The target is an SCP2 domain-containing protein from Deinococcus.

Target sequence: MAESHLGWAAGVSPLPFQNGEELEDLLTRVFQKAADPGPVQGRLALTFAIHAPDAWLRVDGRDGHAASLSRGQSARDASSDLTFAMSGETAHAFWRGELNPVAAITAGKLKLSGPLLRALALAPGLAKVQAAYRAETGGE

Starting nanobody, numbered sequentially along the chain: QVQLQESGGGLVQAGGSLRLSCAASGNISSILVMGWYRQAPGKEREFVAGINSDDTAYADSVKGRFTISRDNAKNTVYLQMNSLKPEDTAVYYCAAINKLRWPTYWGQGTQVTVSS

Predicted structure:
């Protein structure tokens, strides 16, 4: 049976997370390390709505002073200005710097909901988030 | 390929005004959004204003003082900057985003210096 070879699949994971809790832990560390001023400067609340595995992270910069982070159900339930929806695999490639966000949107891998022009405030900080992600995932 | 050329920067007294221009050339039909960013010495580049076919957006720090506009016949975007403050001193960059990249194209920048 083909599934009898799952030992090699189980021994190789392309992702640094096995479930939503691990992904939320990872992203929390990433956004803390990145110290990206974009959400605060833009007065934006962002939600990352990830599936496969299910994970939720919210970055709230609306008060203009400091970004606060939330995760899980509280992040899912809170309203945001921008929502980025994608798979865990897409999220990994995106934050590793291996997938351009416009290309991901065009290919249907990333869905951005909300006022698109306000997402422009995030463009200068993307490299900082990606560098933090690479640092947290063993990376170059 | 898209090329962007900024102009209109300079030295101005606090409270004064400047108008920046950004002329786009090349394959401009692919452009979805144009905008302005700025970078002060020792700081990170930050968003100032953006425009697409339907709408405009502004950073909170410039709302009510800066206006972005577009002249489609000239393929040029403008940033009217009024009530300038020393904190507005920066190199101002024009940017364009097409449907395949983000951000796709940057100009060389134009210096704006606001003296107190």
């Amino acid at each position: 049976m083909a599934e009898s070879h799952l030992g090699w699949a189980a021994g190789v994971s392309p992702l640094p997370f096995q479930n939503g809790e691990e992904l939320e832990d990872l992203l929390t560390r990433v956004f803390q390390k990145a110290a990206d001023p974009g959400p605060v400067q833009g007065r934006l609340a962002l939600t990352f709505a990830i599936h496969a595995p299910d994970a939720w992270l919210r970055v709230d910069g609306r008060d203009g002073h400091a970004a606060s982070l939330s995760r899980g159900q509280s992040a899912r339930d809170a309203s945001s200005d921008l929502t980025f929806a994608m798979s865990g695999e897409t999220a990994h490639a995106f934050w590793r710097g291996e997938l351009n966000p416009v290309a991901a949107i065009t290919a249907g891998k990333l869905k951005l909901s909300g006022p698109l022009l306000r997402a422009l405030a995030l463009a200068p900080g993307l490299a900082k988030v990606q560098a933090a992600y690479r640092a947290e995932t063993g990376g170059e | 390929q898209v090329q962007l050329q900024e102009s209109g920067g300079g030295l101005v007294q606090a409270g004064g005004s400047l108008r920046l221009s950004c002329a786009a050339s090349g394959n401009i039909s692919s452009i979805l959004v144009m905008g302005w960013y700025r970078q002060a010495p020792g700081k990170e580049r930050e968003f100032v204003a953006g425009i697409n076919s339907d709408d405009t957006a502004y950073a909170d720090s410039v709302k009510g003082r800066f206006t972005i506009s577009r002249d489609n016949a000239k393929n040029t975007v403008y940033l009217q900057m009024n009530s300038l403050k020393p904190e507005d001193t920066a190199v101002y960059y024009c940017a364009a985003i097409n449907k395949l990249r983000w951000p796709t194209y940057w100009g060389q920048g134009t210096q704006v210096t606001v003296s107190s």

All structures and binding outcomes described here come from computation, and none from experiment.

## Candidate 1: T56Y and W102Y

In the starting binder, T56 in CDR2 grazes target L117, and W102 in CDR3 rests against target P101. Turning both into tyrosine is predicted to diminish binding sharply, so the starting design remains the reference. The candidate has no reliable pose from which to read contacts. The smaller ring at 102 may cover the target less well, but either change could be responsible.

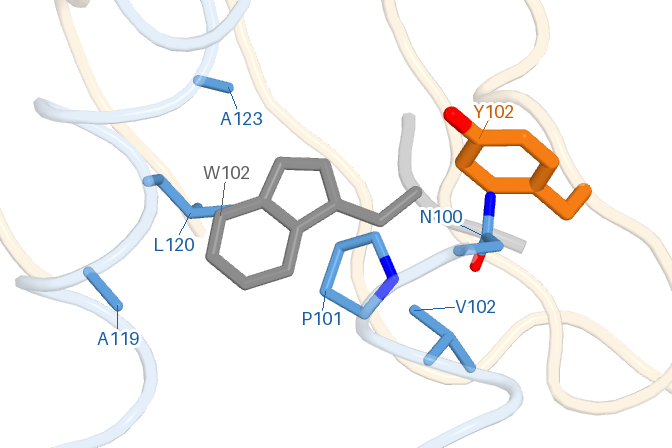
W102Y laid onto the reference pose, with the old side chain gray, the new one orange and target residues, including P101, V102 and A123, blue. These views use one predicted model apiece and draw its polar contacts as dashes; the text follows the consensus of the predictions, so the two can differ.

## Candidate 2: N52I and W102L

Binder N52, in CDR2, lies against target L117, while W102 meets target P101. With isoleucine and leucine in their places, the candidate is far inferior by the score and is set aside. Again no dependable pose emerges. Losing the broad tryptophan ring is a plausible common cause, though it is not tested alone.

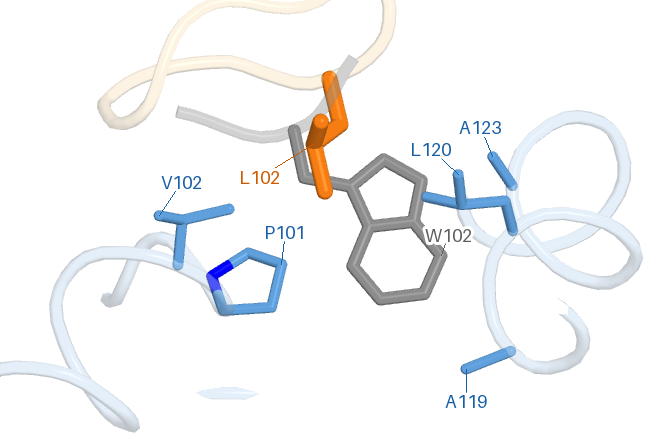
W102L beside target P101, V102, A119, L120 and A123.

## Candidate 3: A57Y

The methyl group of binder A57, in CDR2, touches target L117. With tyrosine here the modelled interface improves, and this candidate becomes the reference.

Y57 lies against target G42, L44, L117 and R118 and hydrogen bonds to the G42 backbone. Binder E46 and the backbone of D60 gain hydrogen bonds to target Q41, and binder I97 reaches target L120, although N52 slips off L117. Tyrosine probably suits this spot because its ring covers nonpolar surface while its hydroxyl can reach an exposed backbone group.

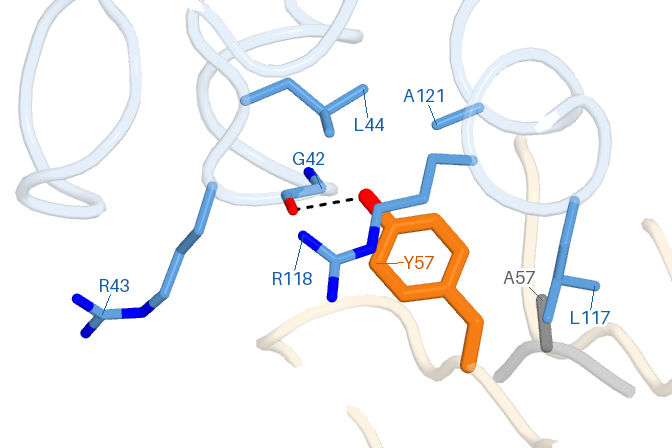
A57Y among target G42, R43, L44, L117, R118 and A121.

## Candidate 4: Y57H

Histidine replaces binder Y57, which spans from target G42 and L44 to L117 and R118. The change is predicted to destabilize the complex greatly, and Y57 stays.

H57 keeps only L117 and R118. The hydrogen bonds to target G42 and Q41 vanish, as does the packing of binder D60 against target R43, while binder E44 picks up target P37. The shorter, more polar ring seems unable to bridge the two target segments.

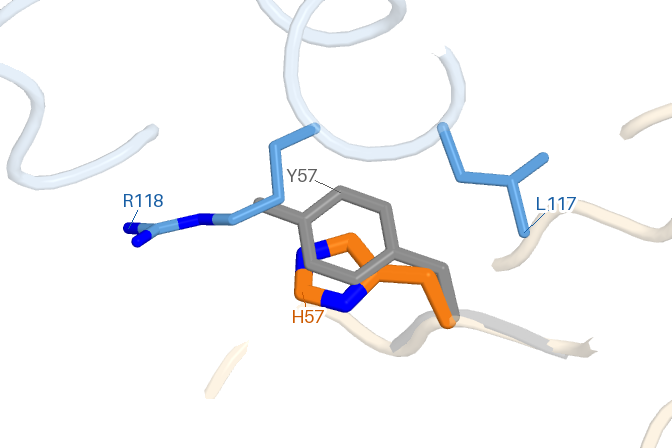
Y57H near target L117 and R118, with the old binder laid onto the new pose.

## Candidate 5: L32R and M34V

Both changes fall in CDR1, where L32 leans on target L116 and M34 only skims target L120. The pair is predicted to boost binding and is carried forward. R32 still meets L116, presumably through its aliphatic stem, and V34 remains marginal, so the contacts do not explain the gain.

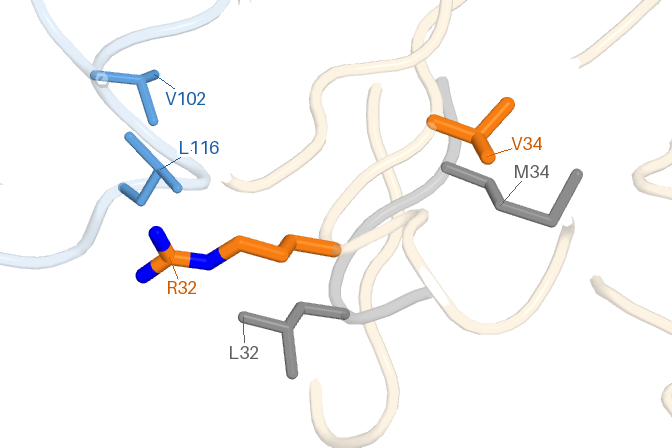
L32R and M34V with target V102 and L116.

## Candidate 6: Y57H and R101G

In the reference, binder Y57 hydrogen bonds to target G42 and covers G42, L117, R118 and A121, while R101 in CDR3 brushes target V102. The modelled interface deteriorates, and neither change is kept.

H57 again holds only L117 and R118, G101 has faint contact with target L112 and L116, and binder W102 leaves target A119. Given candidate 4, the missing tyrosine is the likely cost.

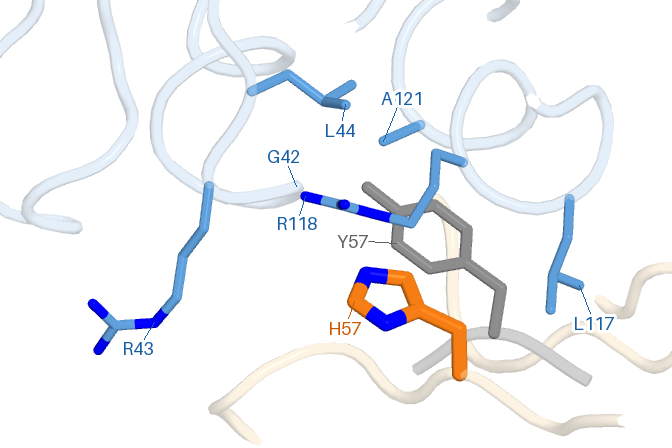
Y57H among target G42, R43, L44, L117, R118 and A121.

## Candidate 7: V33A and N98T

Binder V33 in CDR1 sits against target L117 and L120, and N98 in CDR3 hardly reaches target V102. The candidate is superior by the score and takes over as the reference.

A33 and T98 have the same partners as their predecessors. Alanine might let CDR1 settle more comfortably against the leucines, but the contacts show no clear cause, and neither change can be credited alone.

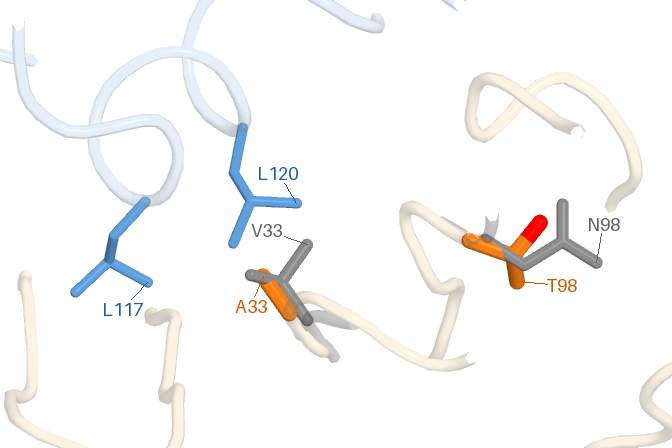
V33A and N98T with target L117 and L120.

## Candidate 8: A59S and I97L

Binder A59 in CDR2 is at the fringe of target Q41, and I97 in CDR3 presses on target L116 and L120. Predicted binding is essentially unchanged, so the reference stands.

S59 stays peripheral and L97 meets the same leucines, though binder R32 loses target L116. Exchanging aliphatic side chains of equal size apparently matters little here.

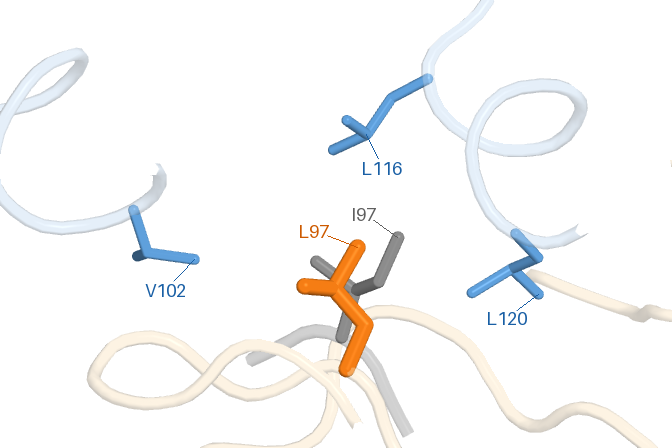
I97L beside target V102, L116 and L120.

## Candidate 9: A33W and L100A

Tryptophan replaces binder A33, which faces target L117 and L120, and alanine replaces L100 in CDR3, which skims target N100 and V102. Together they are predicted to destabilize the complex severely and are dropped. The binder cannot be placed with confidence. A bulky indole probably crowds the leucines, although L100A may contribute.

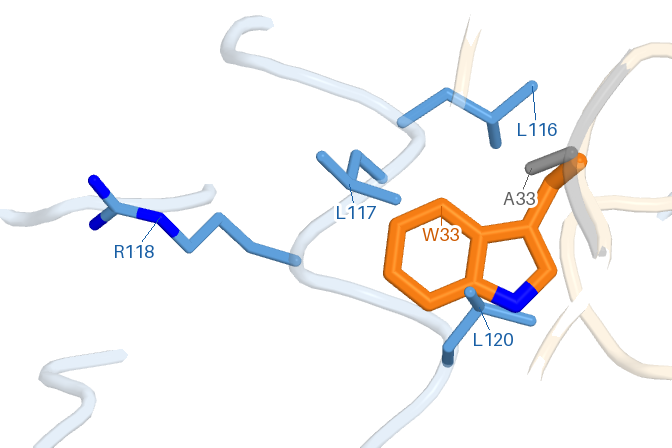
A33W laid onto the reference pose near target L116, L117, R118 and L120.

## Candidate 10: G35T and N52V

Binder G35 in CDR1 makes only glancing contact with target L120, and N52 lies against target L117 in the current reference. The modelled interface deteriorates markedly, leaving the reference in place.

T35 now presses on L120 and V52 keeps L117. Binder W102 also reaches L120, but binder R32, A33 and Y37 lose their packing with target L116, L120 and A123, respectively. A side chain at 35 may disturb how its neighbors fit around L120, though the effect of N52V cannot be separated.

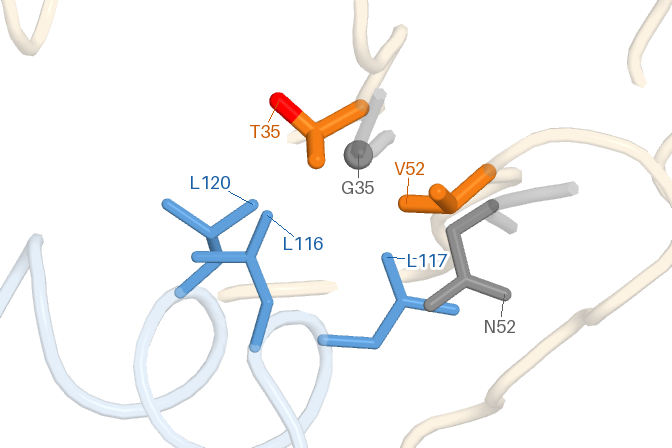
N52V and G35T with target L116, L117 and L120.

## Candidate 11: N52G and W102M

Binder N52 touches target L117, and W102 by now spreads over target P101, V102, A119, A123 and L126. By the score, the glycine and methionine version is far inferior, and it is not retained.

G52 scarcely reaches L117, and M102 meets only target P101 and I105. Binder A33 moves from target L120 to L116, while binder D55 and R101 pick up target L117 and L116, respectively. A flexible chain probably cannot replace the flat indole, and losing the asparagine may add to the cost.

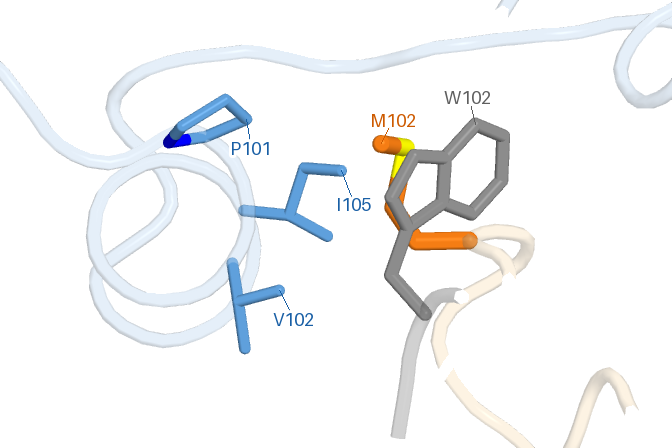
W102M near target P101, V102 and I105, with the old binder laid onto the new pose.

## Candidate 12: I51L and T56G

In CDR2, I51 lightly brushes target L117 and L120, and T56 brushes L117. These changes are predicted to diminish binding greatly, so the reference holds. No trustworthy pose results, and such faint original contacts do not account for that. An altered or more flexible CDR2 is one possibility.

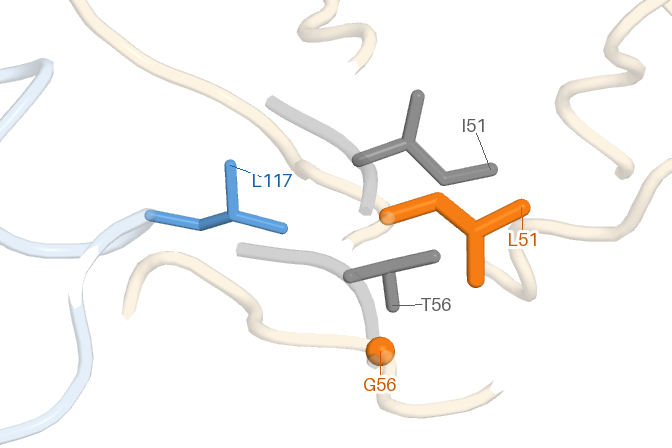
I51L and T56G near target L117.

## Candidate 13: G35K and A59L

Binder G35 and A59 lie just within reach of target L120 and Q41, respectively. With lysine and leucine there, the candidate is much inferior by the score and is discarded. Its pose is too uncertain to interpret. A long, charged side chain would plausibly fit poorly beside nonpolar L120, but A59L could also play a part.

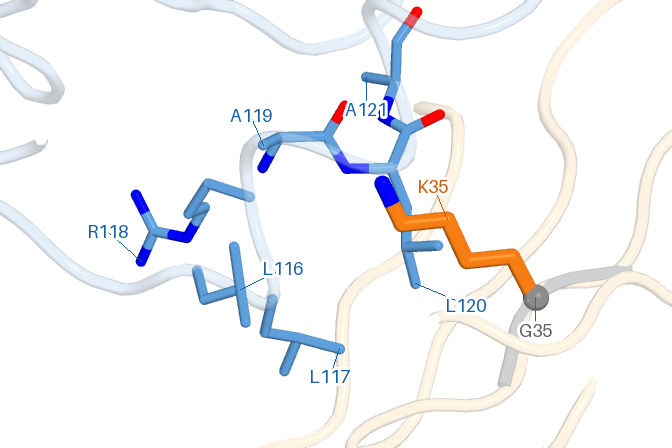
G35K laid onto the reference pose beside target L116 through A121.

## Candidate 14: K99Y

Binder K99, in CDR3, grazes target V102 and T106. Tyrosine leaves predicted binding about level, and the reference keeps its lysine. Y99 is just as loosely associated with those residues, suggesting that this position is too peripheral for a ring to add useful packing.

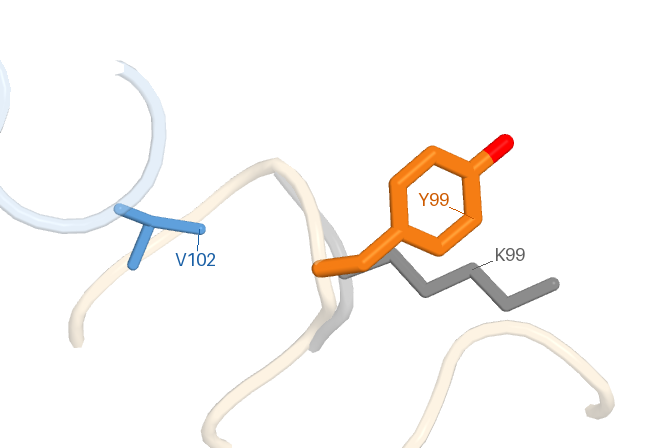
K99Y near target V102.

## Candidate 15: I97F and T104P

In CDR3, I97 rests on target L116 and L120, while T104 has no persistent contact with the target. The changes are predicted to stabilize the complex, and both enter the reference.

F97 covers target L120 and A123, and the backbone of binder W102 gains a hydrogen bond to target N100. Binder R32, Y37 and Y57 give up packing with target L116, A123 and A121, respectively. The phenyl ring may fit this helical surface better, and P104, still away from the target, may stiffen the loop, but their contributions are not separated.

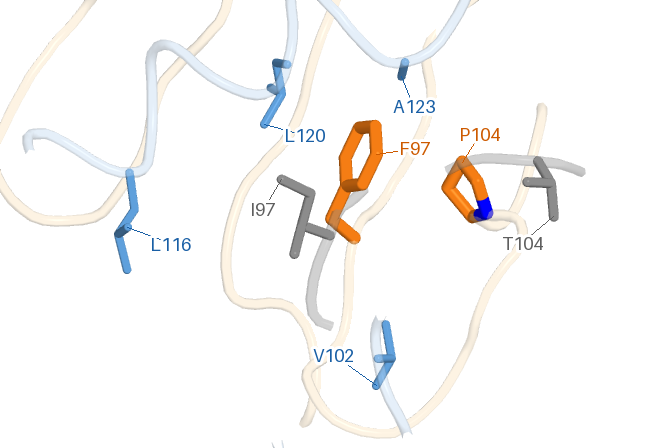
I97F and T104P with target V102, L116, L120 and A123.

## Candidate 16: G35F and R101G

Binder G35 skims target L120, and R101 skims target V102. With phenylalanine and glycine, the modelled interface deteriorates, and the reference is retained.

G101 remains marginal, while F35 contacts target L117, L120 and A121. Binder E46 and F47 gain packing around target Q41, but A33 and F47 lose L120, and W102 loses its hydrogen bond to target N100. As with threonine, filling position 35 seems to displace existing contacts, although R101G may share the blame.

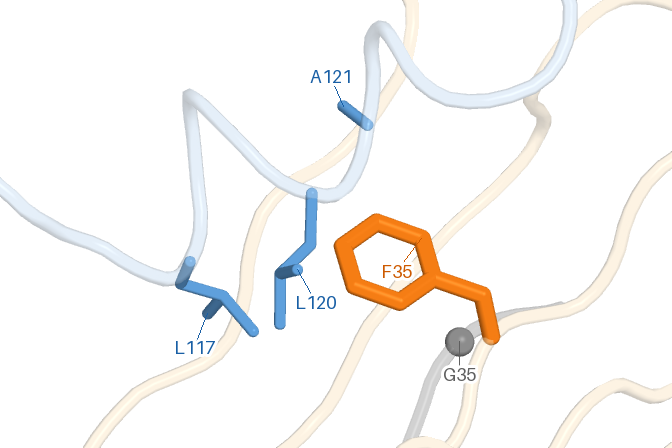
G35F beside target L117, L120 and A121.

## Candidate 17: A33F

Binder A33, now resting only on target L120, becomes phenylalanine. This is predicted to diminish binding, so alanine stays.

F33 reaches target V102, L116 and L120, and binder R32 also meets V102. However, binder Y57 trades its hydrogen bond with target G42 for one with R118, E46 loses target Q41, and E44 shifts its packing from target K128 to P37. The added bulk appears to nudge the whole binder, buying local contact at the expense of distant interactions.

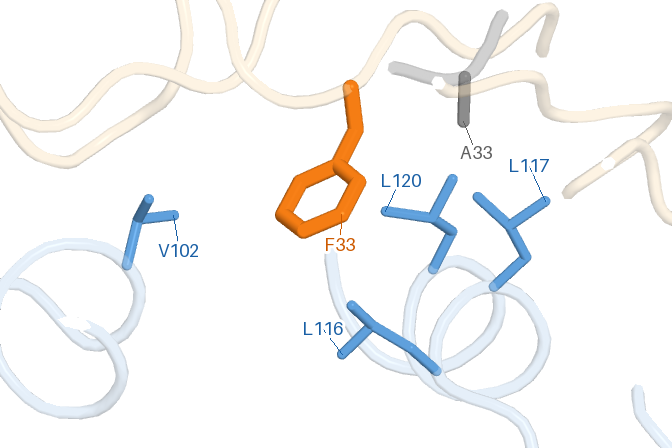
A33F among target V102, L116, L117 and L120.

## The resulting design

Candidate 15 is the best overall and is far superior to the start by the score, with a confidently modelled interface. It carries L32R, V33A, M34V, A57Y, I97F, N98T and T104P.

Final sequence: QVQLQESGGGLVQAGGSLRLSCAASGNISSIRAVGWYRQAPGKEREFVAGINSDDTYYADSVKGRFTISRDNAKNTVYLQMNSLKPEDTAVYYCAAFTKLRWPPYWGQGTQVTVSS

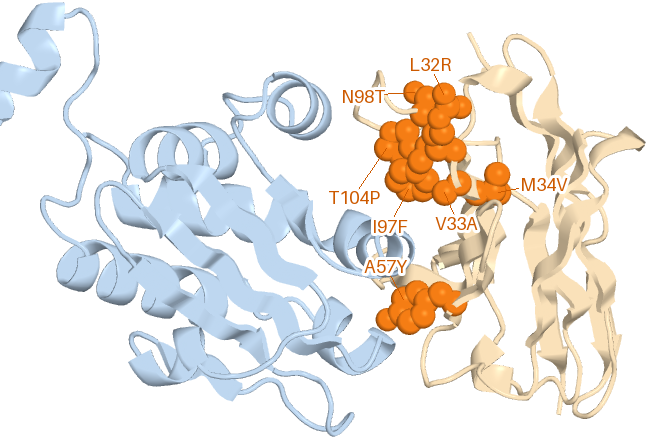
The whole final complex, with the target pale blue, the binder pale orange and side chains that differ from the start as orange spheres.

## What this target wants

The predictions favor aromatic binder residues over the target's nonpolar helical surface from L117 to L126. The clearest case is tyrosine at 57, which links L117 to the G42 backbone. Binder F47 and F97 flank target L120, Y37 hydrogen bonds to its backbone and touches P124, and W102 covers target P101, V102, A123 and L126. Acidic framework residues supply polar anchors: E44 and D60 form salt bridges with target K128 and R43, and E46 hydrogen bonds to target Q41.

Close to target L120, the models prefer small binder residues, alanine at 33 and glycine at 35. They disfavor large rings at 33 and histidine at 57. Replacing binder G35, N52 or W102, or I51 together with T56, also looks best avoided, although that evidence comes entirely from paired changes.